# Design review: a nanobody against a mitochondrial import translocase subunit

The target was a mitochondrial import inner membrane translocase subunit from Lichtheimia, possibly a single domain of it.

Target sequence: MADGEQGLPGGLGGVSTDPTTPKQTVDDYLKQYGGPNSALSKNCDPECSAAADEQKRQECYKTCIKAIAPLMDLPEPQF

Starting nanobody, numbered sequentially along the chain: DVQLVESGGGLVQPGGSLRLSCAASESIAGISFLAWYRQGPGEQRELVAVIFSNGNTEYADSVKGRFTISRDNAKNMVYLLMSNLRPEDTAVYYCNRVDGEPWGQGTQVTVSS

All structures and binding effects described here were computed rather than measured.

## 1. D99→E

The binder's D99, in CDR3, lay against the target's K66 and formed a salt bridge with it. Compared with the starting sequence, which was the initial working design, D99→E was predicted to preserve affinity. Glutamate kept the same contact and salt bridge, suggesting that the flexible lysine could accommodate either length of acid. The working design kept D99.

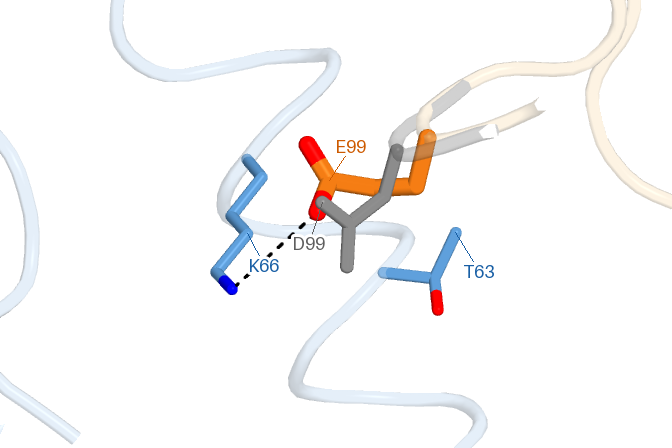
D99→E beside the target's T63 and K66, with the old side chain in gray, the new one in orange and target residues in blue. In every panel, a dashed line is a polar contact in that particular model; the description keeps to bonds found in a majority of the models.

## 2. N54→V

N54, in CDR2, only grazed the target's P46 and E47. With N54→V, the binder was expected to grip more tightly than the working design. Valine settled against both residues and its backbone hydrogen-bonded to E47, while the binder's N56 gained hydrogen bonds to the target's N43 and the backbone of K42. A compact nonpolar side chain probably suited the proline ring and helped seat the loop. This variant became the working design.

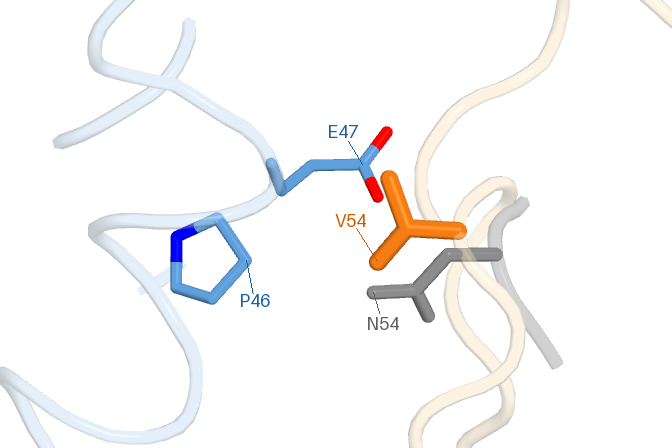
N54→V beside the target's P46 and E47.

## 3. N56→T

N56, in CDR2, hydrogen-bonded to the target's N43 and the backbone of K42. The predicted outcome of N56→T was a loss against the working design. Threonine made no such bonds and only brushed N43, probably because its hydroxyl could not reach as far as the asparagine amide. N56 stayed.

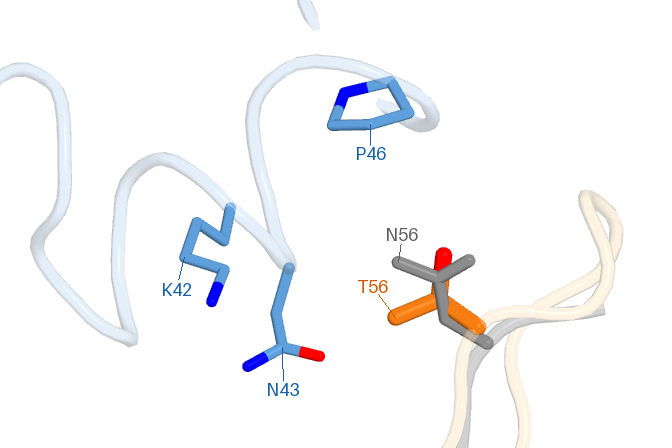
N56→T beside the target's K42, N43 and P46.

## 4. S53→T and Y59→L

In CDR2, S53 hydrogen-bonded to the target's E47 through its side chain and backbone, while Y59 skimmed the target's L71. Adding S53→T and Y59→L weakened predicted binding. The new residues kept those interactions, but the binder's E58 lost contact with the target's M72. The contacts offered little further explanation, and neither change could be blamed individually. Both were dropped.

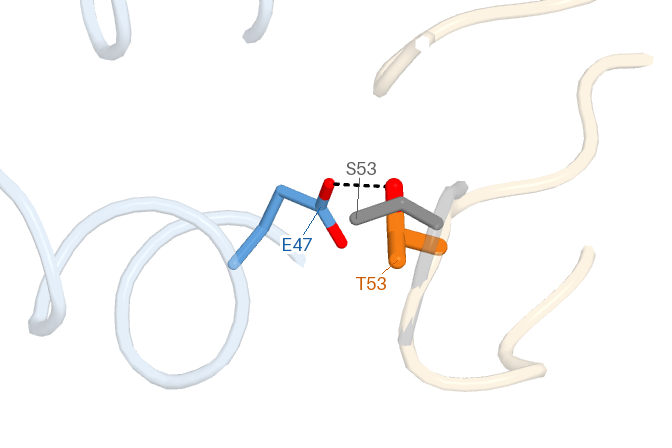
S53→T beside the target's E47.

## 5. D99→G

D99 still made the CDR3 salt bridge to the target's K66. D99→G was predicted to reduce affinity relative to the working design. Glycine had no stable contact with the target, so losing the charge pair was the likely cost, perhaps along with a floppier loop. The change was not kept.

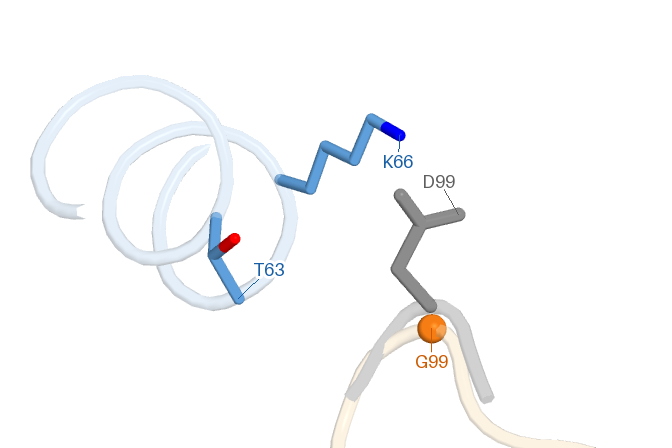
D99→G beside the target's T63 and K66.

## 6. S32→T and Y59→T

S32, in CDR1, rested against the target's E47 and hydrogen-bonded to it, whereas Y59 had only a glancing contact with the target's L71. Once S32→T and Y59→T were made, the modelled grip was far looser. T32 still touched E47 but lost the hydrogen bond, and T59 remained marginal. Threonine's extra methyl may have turned the hydroxyl at 32 away from the carboxylate, though the paired changes left the cause uncertain. Neither was retained.

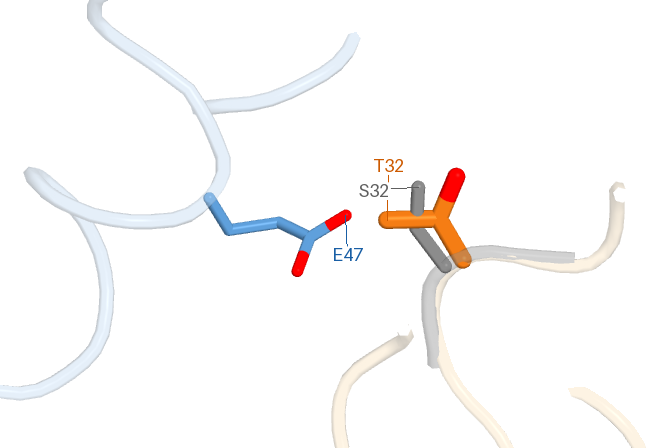
S32→T beside the target's E47.

## 7. D99→L

D99→L put a hydrophobic side chain in place of the acid paired with the target's K66. The computed result was a loss in binding. Leucine lay against the target's T63 and K66 but could form no salt bridge, and the binder's E58 lost its contact with M72. Nonpolar contact apparently did not make up for the charge, and D99 stayed.

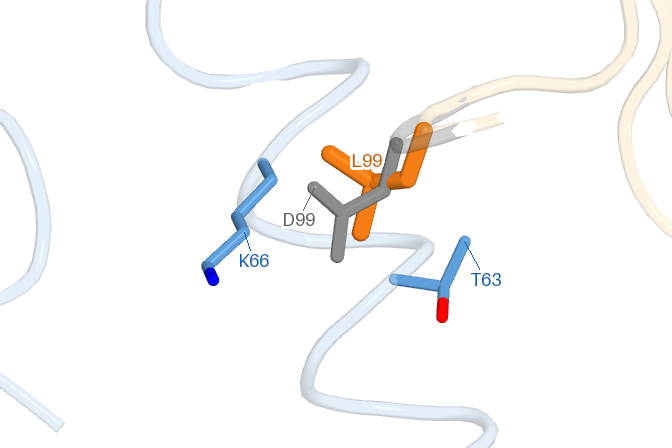
D99→L beside the target's T63 and K66.

## 8. V98→A

V98, in CDR3, nestled against the target's T63, K66 and A67. Introducing V98→A was expected to make binding much weaker. Alanine scarcely reached A67, the neighboring D99 lost its contact and salt bridge with K66, and the binder's E58 came away from the target's I68. Valine seemed both to fill space against this helix and to position the acid next to it. The variant was set aside.

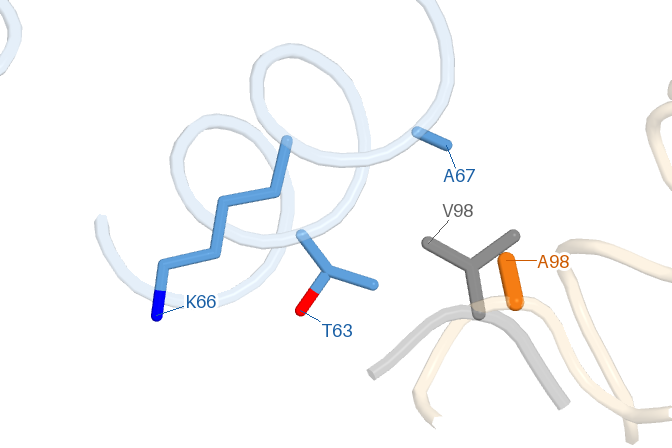
V98→A beside the target's T63, K66 and A67.

## 9. V98→I and D99→E

V98 sat against the target's T63, K66 and A67, with D99 bridging to K66. Together, V98→I and D99→E were predicted to enhance affinity over the working design. I98 contacted T63 and A67, and E99 maintained the salt bridge. The larger isoleucine may have filled the site better while the longer acid still reached the lysine. D99→E alone had been neutral on the starting design, but V98→I was not tested alone, so the gain belonged to the pair. Both entered the working design.

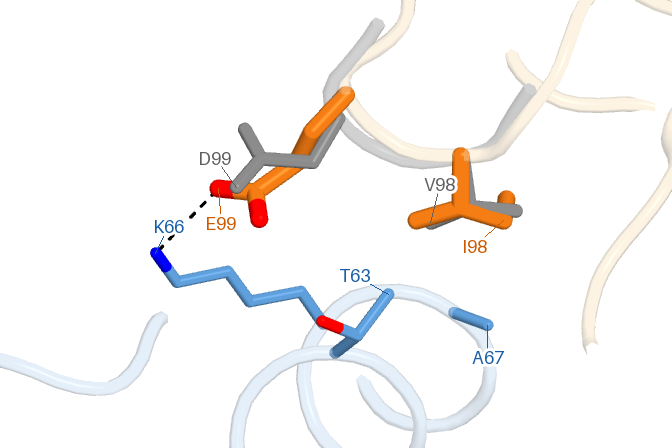
V98→I and D99→E beside the target's T63, K66 and A67.

## 10. I98→L

I98 lay against the target's T63 and A67. With I98→L, the binder was predicted to hold the target far more loosely than the working design did. Leucine touched the same residues, so the contacts did not explain the drop. Valine and isoleucine both branch at the β-carbon, whereas leucine branches farther out, which suggested that shape mattered as well as hydrophobicity. I98 was retained.

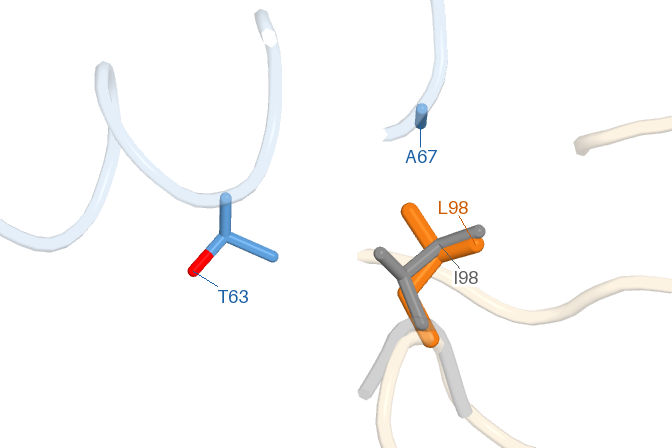
I98→L beside the target's T63 and A67.

## 11. F52→N

F52, in CDR2, spread across the target's N43, E47, C64 and I68. The modelled outcome of F52→N was a large loss. Asparagine made only a hydrogen bond to the backbone of N43. Although the binder's framework residue L47 gained contact with the target's P70, F33 lost C60, and V54 lost both P46 and its backbone bond to E47. A small polar residue probably left this partly nonpolar site poorly filled and unsettled its neighbors. The change was dropped.

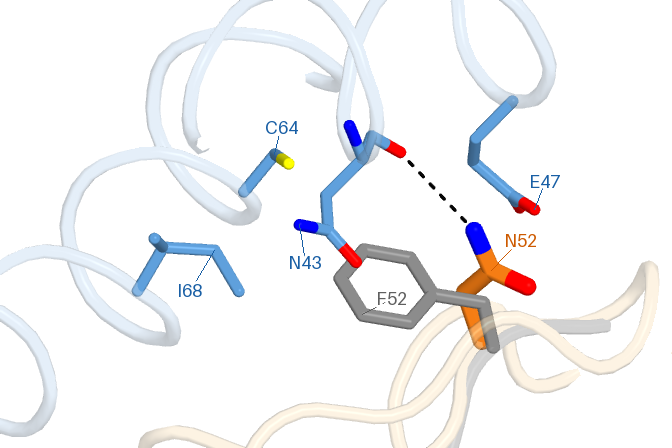
F52→N beside the target's N43, E47, C64 and I68.

## 12. V50→A

V50, in CDR2, leaned on the target's L71. Adding V50→A made predicted binding weaker. Alanine hardly reached L71, and the binder's F52 and E58 lost contact with E47 and M72 respectively, although I98 picked up K66. The smaller side chain likely left a gap beside the target's leucine. V50 stayed.

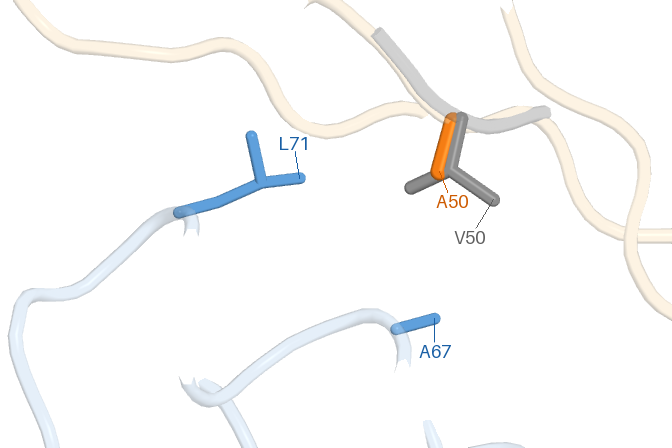
V50→A beside the target's A67 and L71.

## 13. V54→N

V54 covered the target's P46 and E47 and made a backbone hydrogen bond to E47. V54→N, a return to the starting residue, was predicted to reduce affinity sharply. Asparagine again only grazed these residues, and the backbone bond disappeared. The binder's V50 gained contact with A67, while E58 lost M72. The reversal supported the inference that nonpolar contact here seated CDR2, and V54 was kept.

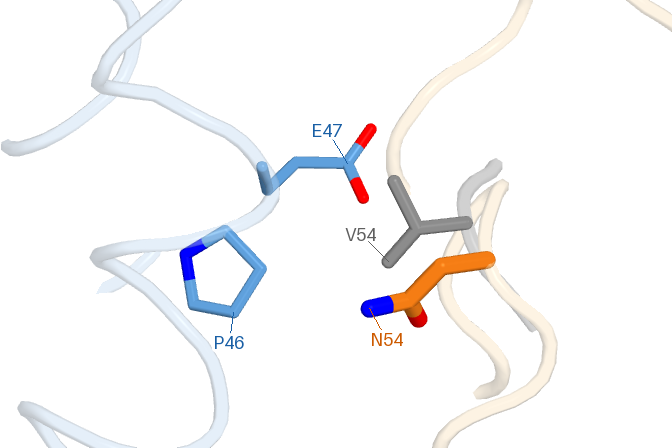
V54→N beside the target's P46 and E47.

## 14. F52→L

The ring of F52 contacted the target's N43, E47, C64 and I68. Once F52→L was made, the binder was expected to grip more tightly. Leucine kept N43 and E47 but gave up C64 and I68, and the binder's L47 gained P70. That added contact had also appeared with F52→N, so it did not readily explain the improvement. Leucine may have supplied the nonpolar bulk that asparagine lacked while fitting more easily than the ring. This variant became the working design.

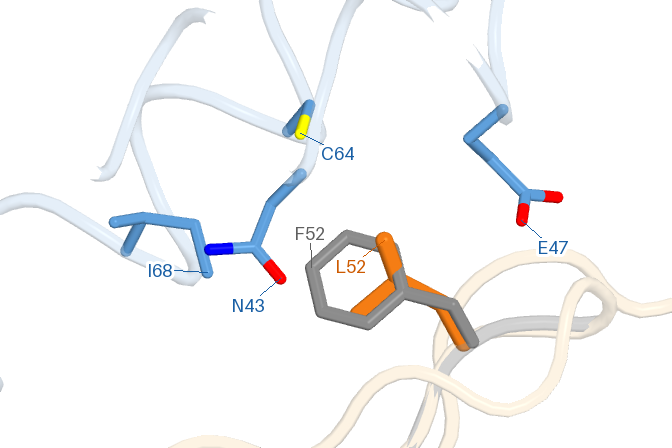
F52→L beside the target's N43, E47, C64 and I68.

## 15. S53→P

S53 hydrogen-bonded to the target's E47 through its hydroxyl and its backbone. For S53→P, the predicted outcome was a large loss against the working design. Proline, which has neither a hydroxyl nor a backbone NH, merely rested against E47. In CDR1, S32 lost its contact and hydrogen bond with E47, and F33 lost C60. Removing these donors probably disrupted the whole arrangement around the carboxylate. S53 stayed.

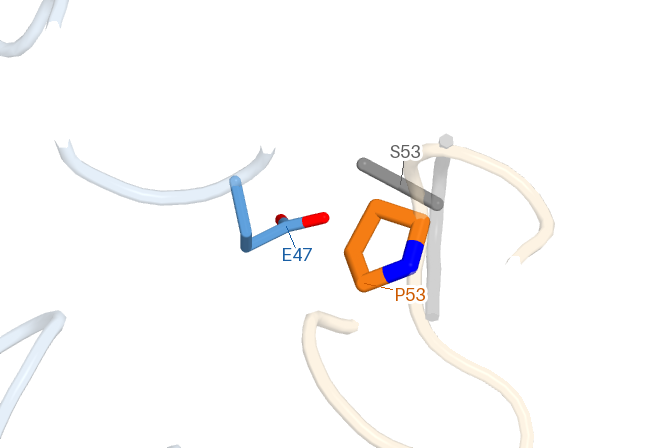
S53→P beside the target's E47.

## 16. E99→Y

E99 lay along the target's K66 and paired with its charge. Introducing E99→Y was expected to weaken binding. Tyrosine contacted T63 and K66 without a salt bridge. As with glycine and leucine, the missing negative charge was the likely reason, and the working design kept E99.

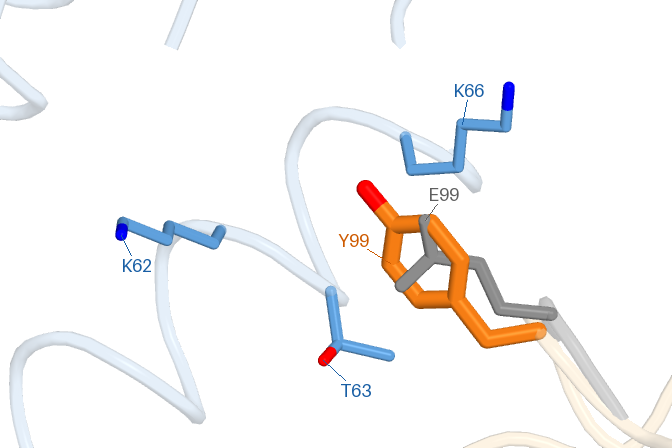
E99→Y beside the target's K62, T63 and K66.

## 17. F33→Y and V54→E

F33, in CDR1, sat against the target's E47, C60, T63 and C64, while V54 contacted P46 and E47. Together, F33→Y and V54→E were predicted to reduce affinity greatly. The complex could not be modelled reliably, so no new contacts could be assigned. An acid at 54 might have repelled E47, and a hydroxyl at 33 might have crowded its site, but these possibilities could not be separated. Neither change was kept.

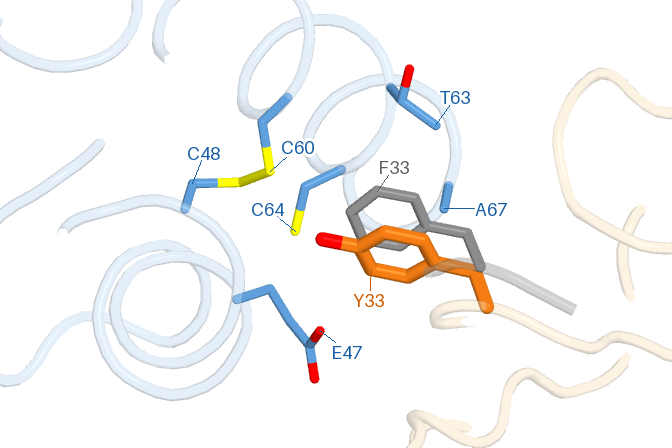
F33→Y beside the target's E47, C48, C60, T63, C64 and A67.

## 18. F33→S and N56→H

F33 occupied the patch formed by the target's E47, C60, T63 and C64, and N56 bonded to N43 and the backbone of K42. With F33→S and N56→H, the computed grip was far looser. H56 preserved those hydrogen bonds and added close contact with N43 and P46, but S33 only brushed T63 and A67. The binder's S32 lost its hold on E47, and contact with A67 passed from L47 to V50. Loss of the aromatic ring was a plausible cause, although neither change was isolated. Both were dropped.

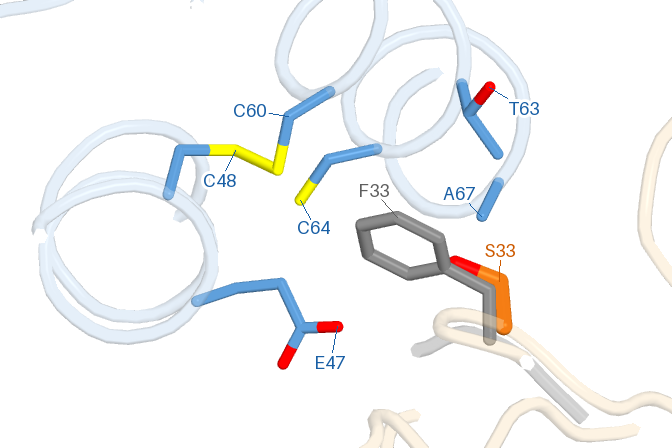
F33→S beside the target's E47, C48, C60, T63, C64 and A67.

## 19. I98→A

In the working design, I98 contacted the target's T63, K66 and A67. The predicted outcome of I98→A was a large loss. Alanine retained only A67, a contact that the binder's L47 lost. E99 left K66, breaking the salt bridge, and instead lay against T63 and hydrogen-bonded to it. This echoed V98→A and again suggested that bulk at 98 held the neighboring acid in place. I98 stayed.

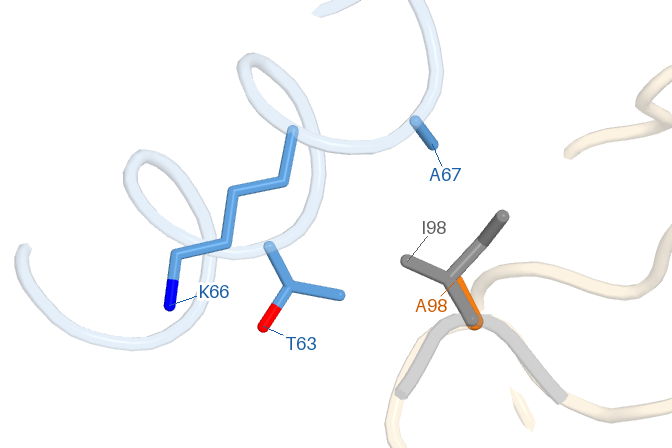
I98→A beside the target's T63, K66 and A67.

## The final design and what this target wants

The best design was variant 14, which carried F52→L, N54→V, V98→I and D99→E. It was predicted to bind far better than the starting nanobody, with a confidently modelled interface.

Final sequence: DVQLVESGGGLVQPGGSLRLSCAASESIAGISFLAWYRQGPGEQRELVAVILSVGNTEYADSVKGRFTISRDNAKNMVYLLMSNLRPEDTAVYYCNRIEGEPWGQGTQVTVSS

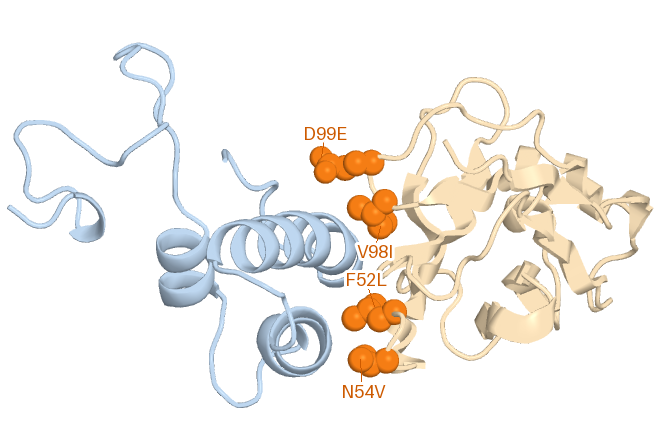
The whole final complex, with the target in pale blue, the binder in pale orange and the side chains that differ from the start as orange spheres.

The predictions favored small hydrogen-bond donors around the target's E47, supplied by the binder's S32, S53 and the backbone of V54. Nonpolar side chains flanked them, with F33 against the target's C60, T63 and C64, L52 against N43 and E47, and valine at 54 against P46. Asparagine at 56 reached the target's N43 and the backbone of K42.

Along the target's helix from T63 to L71, the predictions favored a β-branched hydrophobic residue at binder position 98 and an acid at 99 to meet K66, with I98 and E99 the best pairing tried. V50 covered the target's L71. The binder's L47 and E58 also contributed contacts, and its D61 sat near the like-charged D73 of the target, but none of these was varied.

The predictions disfavored alanine at 50 or 98, leucine at 98, asparagine at 52 or 54, proline at 53, threonine at 56 and every uncharged residue tried at 99. Changes at 32, 33 and 59, along with threonine at 53, glutamate at 54 and histidine at 56, fared poorly but were tried only in pairs, so their individual effects remained uncertain.